Engineer: A helix-borne methionine beside an exposed strand marks this site on a bacterial NAD(P)-dependent dehydrogenase of the short-subunit alcohol dehydrogenase family.

The target reads: MDVLINSAGIAALAPAEELSLDAWNRTMAVNLSGTFFMSQAVGRHMLAAGRGKIINLASQAASVGLVEHAAYCASKAGVVGLTKVLATEWAGRGVTANCISPTVVLTDLGRKAWAGEKGEAAKREIPVGRFALPREVAGAALFLASGASDMINGADLVVDGGYTIR

The starting minibinder reads: MYSIKAEEERDGGYVFFPLTISDDDGDEVEITVVFPDDDDDESKVMKKIFKELFKLIKEAVRRRQRRRRRR

How do they meet?

Analyst: The structures, and every verdict on whether binding rises, falls or holds, are computed rather than measured. The binder's third strand pairs with the target's backbone from D2 to S7, binder F16 touches that methionine, M38, and the binder's helix lies across target V105 and P134 to L142.

Engineer: What does E42I/V45M do in the binder? E42 hydrogen-bonds to target Y72, and V45 rests on target V105 and T107.

Analyst: It scores below the start. M45 keeps those neighbors and I42 adds target A11, but the Y72 hydrogen bond goes, as does binder S43's bond to target G9. Extra nonpolar contact apparently cannot replace them.

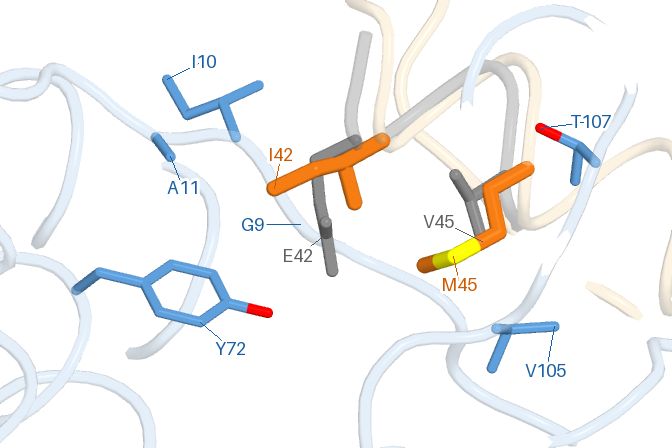
E42I/V45M near target G9, I10, A11, Y72, V105 and T107, with old side chains gray, new ones orange and target residues blue. Dashes in these pictures mark polar contacts in a single prediction; the text counts only contacts that most of the models share.

Engineer: And F16Y/I49D? F16 meets target M38, while I49 sits among target V105, P134, V137 and A138.

Analyst: This variant is expected to be a far weaker binder, with no reliable placement on the target. Burying a charge among nonpolar residues is the likely problem, though the substitutions come together.

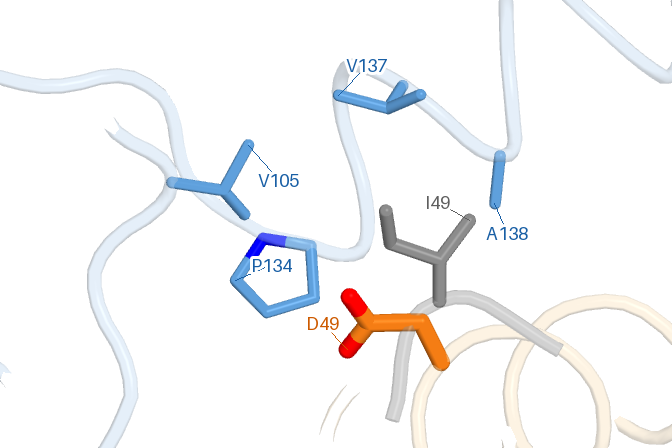
I49D overlaid on the earlier pose, with target V105, P134, V137 and A138.

Engineer: E42M/L56E changes the Y72 partner and a leucine touching target A138.

Analyst: It is computed to be strongly unfavorable. M42 loses Y72, E56 contacts target R135 instead, and binder I49 also leaves A138. The helix probably sits less snugly.

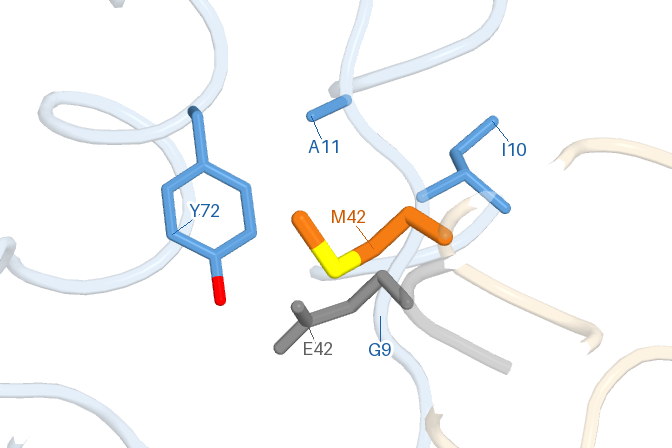
E42M with target G9, I10, A11 and Y72.

Engineer: What about V29N/E42M, where V29 only grazes target D2?

Analyst: The pair underperforms in silico. N29 remains peripheral, and M42 touches target Y72 without hydrogen-bonding. Binder S43 loses its bond to target G9, so weakened polar anchoring may be responsible.

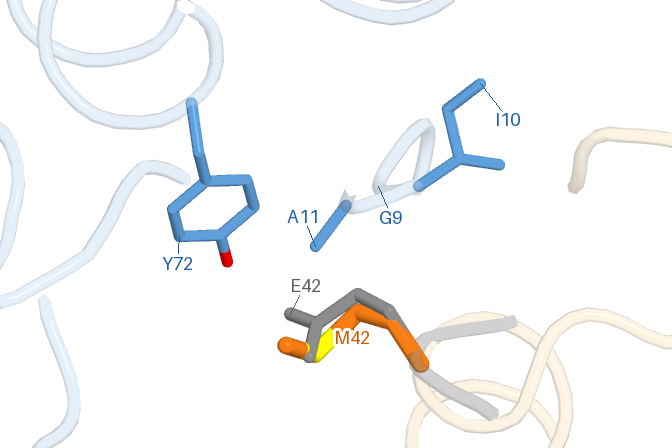
E42M beside target G9, I10, A11 and Y72.

Engineer: Take F16I/P36L/I49Y/L53Y. The old residues touch, in order, target M38, A8 and V30, the patch around V137, and L142.

Analyst: It scores far below the start, and its docking is uncertain. Tyrosines may crowd the helix face, but no substitution can be singled out.

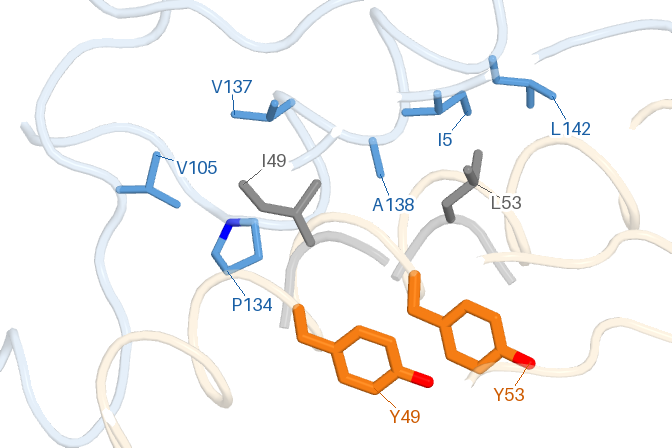
I49Y/L53Y overlaid on the earlier pose, with target I5, V105, P134, V137, A138 and L142.

Engineer: In V34L/E52Y, V34 pairs with the target strand and touches M38, and E52 lies against target P134 and R135.

Analyst: That is expected to hurt badly, and no dependable pose emerges. Leucine favors strands less than valine does, and tyrosine removes a charge complementary to R135. Either could matter.

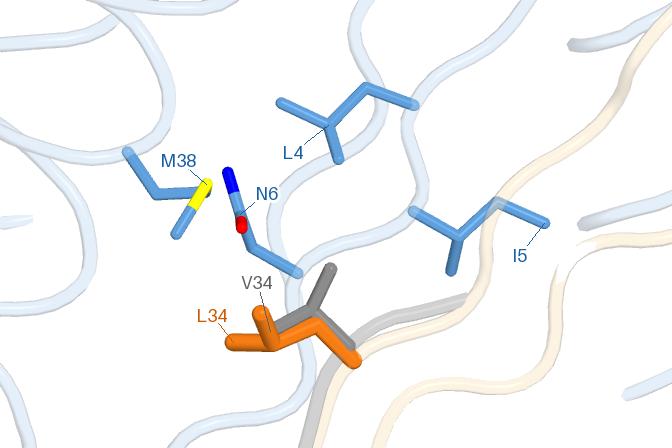
V34L with target L4, I5, N6 and M38.

Engineer: How about T32L/K48E? T32 pairs with target V3 and I5 and touches M1, while K48 contacts target T107 and P134.

Analyst: This outperforms the start in silico and becomes the working design. L32 preserves the pairing and reaches target L4, while E48 keeps the same neighbors. Added hydrophobic packing is a plausible reason, though the charge reversal may contribute.

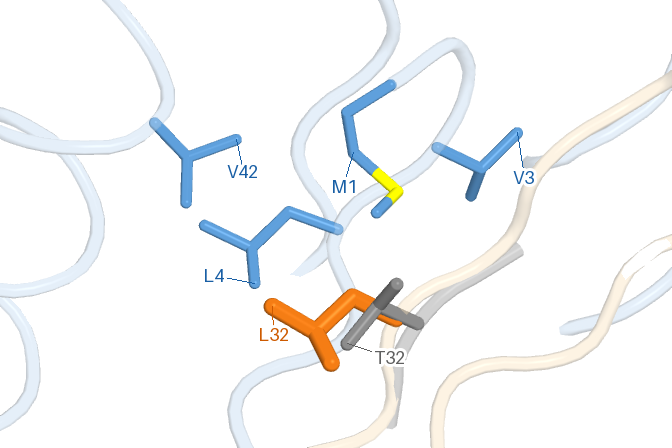
T32L with target M1, V3, L4 and V42.

Engineer: Consider E28V/E30F/D40A/L56T. E28 skims target D2, and E30 hydrogen-bonds along target M1 to V3. D40 contacts target I10 and A11, and L56 meets target R135 and A138.

Analyst: It scores far below the working design. Without a trustworthy pose, the cause stays unresolved.

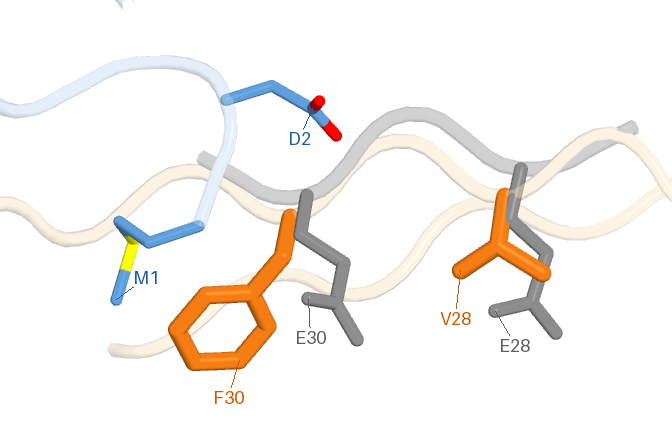
E28V/E30F with target M1 and D2.

Engineer: D38V/E52L replaces acids that form salt bridges with target R26 and R135, respectively.

Analyst: A much weaker binder is expected. V38 still touches target I10, and L52 still touches P134 and R135, but neither can pair with an arginine's charge, which probably explains the drop.

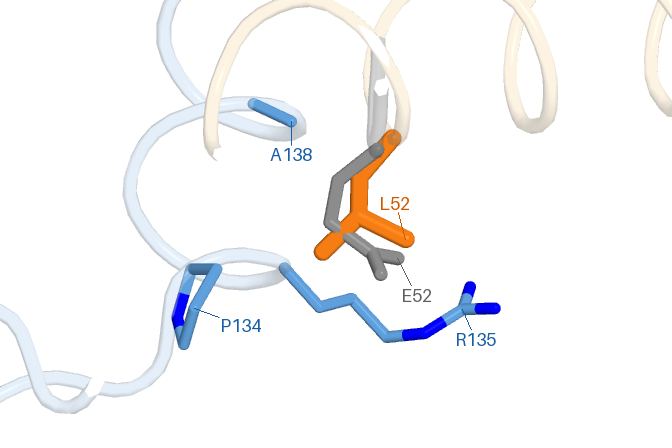
E52L with target P134, R135 and A138.

Engineer: What of P18E/V29F/E30K/E42D? P18 has no lasting contact, V29 grazes target D2, E30 sits close to that same acid, and E42 bonds to target Y72.

Analyst: The set is computed to be favorable and becomes the working design. E18 reaches target M1, F29 covers target D2 and V3, and K30 keeps the strand pairing without the like-charge repulsion. Those gains plausibly outweigh D42's faint contact, though none is isolated.

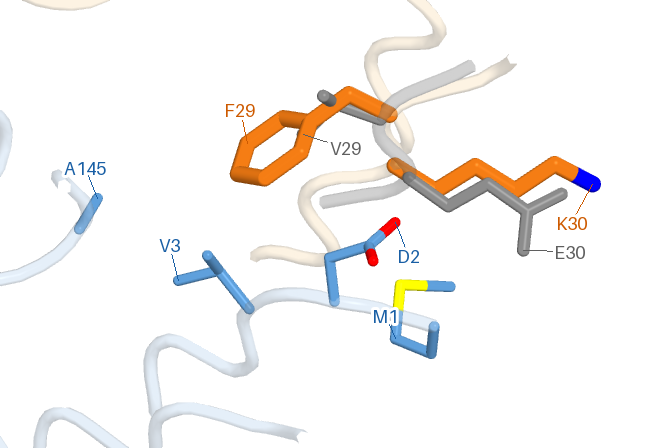
V29F/E30K with target M1, D2, V3 and A145.

Engineer: Then L32I/E52K, where L32 touches target M1 and L4, and E52 meets target P134 and R135?

Analyst: It underperforms the working design in silico. I32 loses L4, and K52 loses R135. Isoleucine's shorter reach and a positive charge near arginine are both plausible causes.

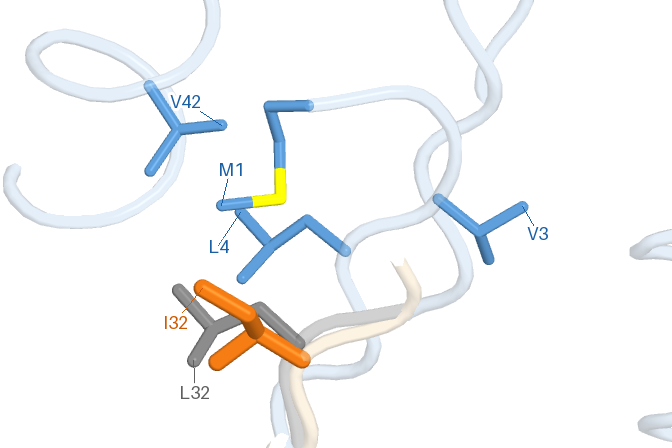
L32I with target M1, V3, L4 and V42.

Engineer: In Y14K/E48Q, Y14 brushes target A29, V30 and G34, while E48 touches target T107 and P134.

Analyst: Predicted binding is about unchanged, so the working design stays. K14 reaches target M38, and Q48 keeps the same partners. A negative charge at 48 seems dispensable.

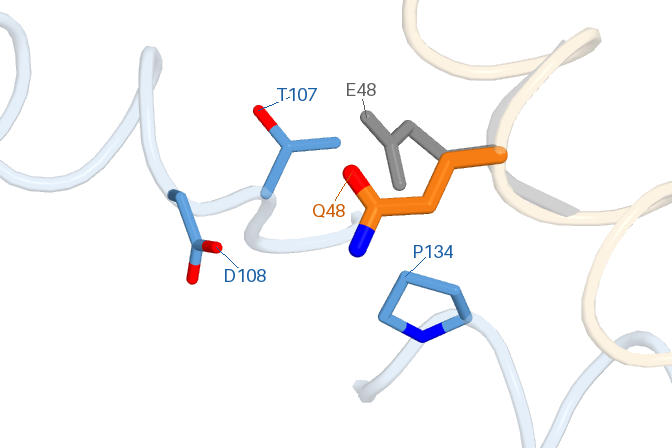
E48Q with target T107, D108 and P134.

Engineer: F16V/F50I replaces the rings against target M38 and against target I5 and S7.

Analyst: That is expected to hurt. Neither smaller side chain keeps a steady contact, suggesting that ring size provides needed reach at one or both positions.

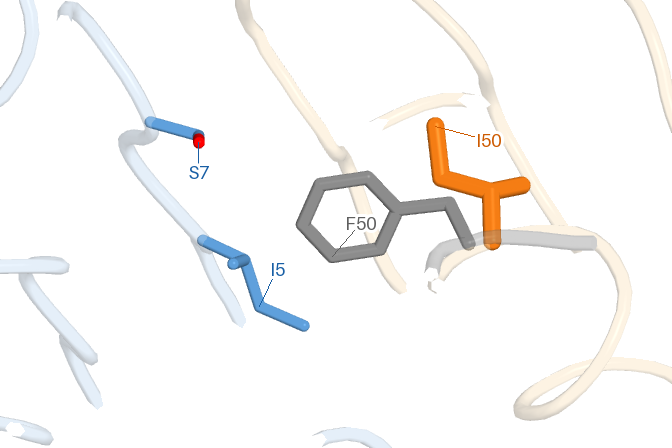
F50I with target I5 and S7.

Engineer: And E18D/L53V? E18 touches target M1, and L53 touches target L142.

Analyst: This scores below the working design. D18 hardly reaches M1, while V53 retains L142 and adds target A138. Shortening 18 may cost packing, but the contacts do not clearly explain the result.

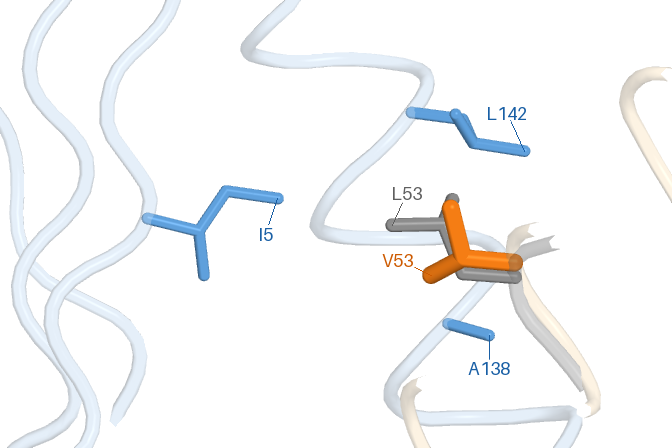
L53V with target I5, A138 and L142.

Engineer: In P36L/D40G, P36 rests on target A8 and V30, and D40 now only skims target G9 to A11.

Analyst: A stronger binder is expected, and this becomes the working design. L36 keeps those partners, and G40 has no steady contact. Binder V34 gains a backbone hydrogen bond to target A8, and binder D42 gains one to A11's backbone. Removing proline and adding flexible glycine may let the strand and loop settle closer.

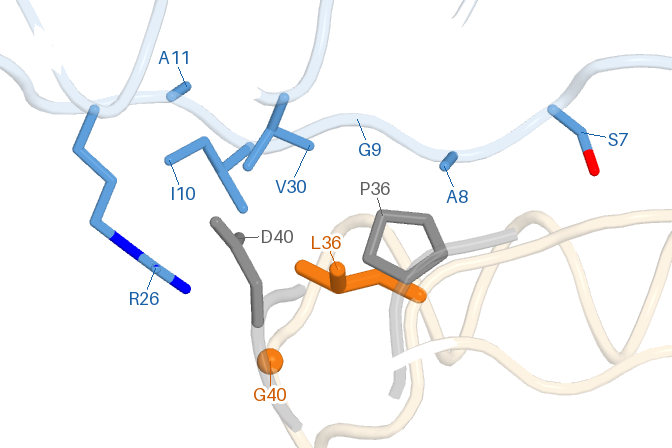
P36L/D40G with target S7 to A11, R26 and V30.

Engineer: What happens with F16Y/K44R? F16 lies on target M38, and K44 just reaches target L109.

Analyst: It scores about level and is not kept. Y16 holds M38 and R44 packs against L109, though binder D42 loses its bond to target A11. Tyrosine's apparent tolerance points to I49D as the culprit in the earlier F16Y/I49D.

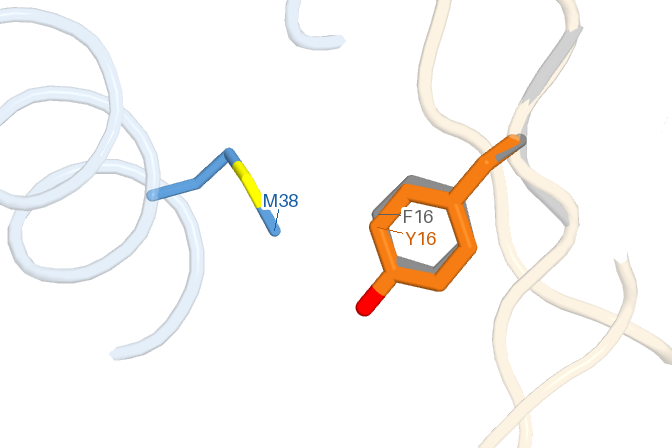
F16Y with target M38.

Engineer: And F35Y/D42E? F35 brushes target S7 and A8, and D42 bonds to target A11's backbone.

Analyst: The change is computed to be roughly neutral, so the working design stands. Y35 stays marginal, while E42 trades A11 for a hydrogen bond to target Y72 and a salt bridge with target K76. Either acid seems to find a partner.

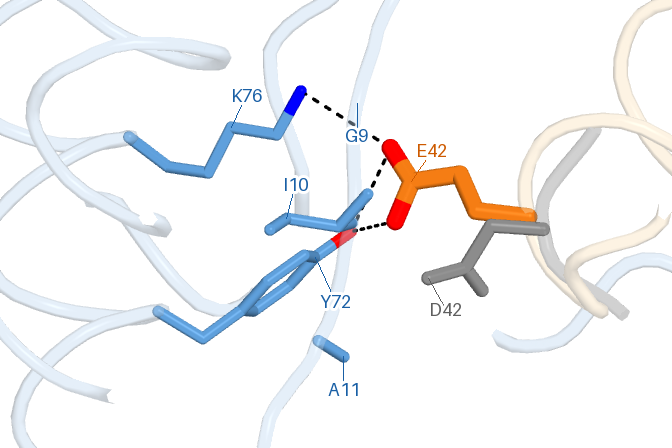
D42E with target G9, I10, A11, Y72 and K76.

Engineer: Which design is best overall?

Analyst: The one combining T32L/K48E, P18E/V29F/E30K/E42D and P36L/D40G. It is expected to be a far stronger binder than the start, with a confidently modelled interface.

Its sequence is: MYSIKAEEERDGGYVFFELTISDDDGDEFKILVVFLDDDGDDSKVMKEIFKELFKLIKEAVRRRQRRRRRR

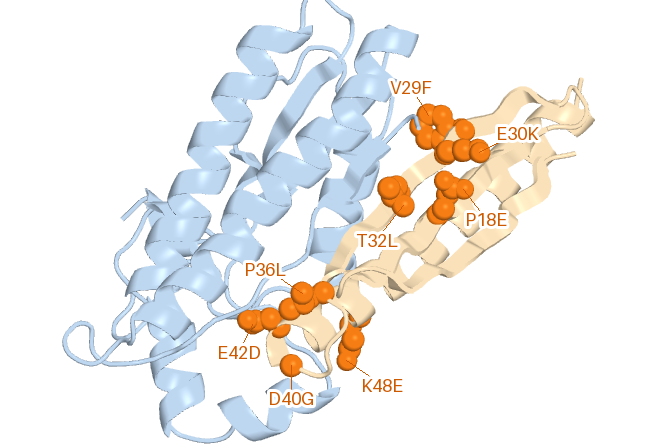
The final complex, target pale blue and binder pale orange, with side chains that differ from the start as orange spheres.

Engineer: So what does this target want?

Analyst: The predictions favor a binder strand, positions 30 to 34, paired with the target's backbone from D2 to A8. Around it, they favor phenylalanine at 29 over target V3, lysine at 30 near target D2, leucine at 32 reaching target L4, and an aromatic ring at 16 on target M38. Leucine at 36 with glycine at 40 accompanies the longer pairing.

On the binder's helix, they favor nonpolar I49, F50, L53 and L56 against target I5, V105 and the stretch from P134 to L142, with an acid at 42 and glutamate at 52 facing target R135. Binder positions 14, 35, 44 and 48 look more tolerant.

They disfavor charge at 49 or 56, nonpolar replacements at 42, removing the acids at 38 and 52, and shrinking the side chains at 16, 18, 50 and 53. Because substitutions always come in groups, each single-position preference remains an inference.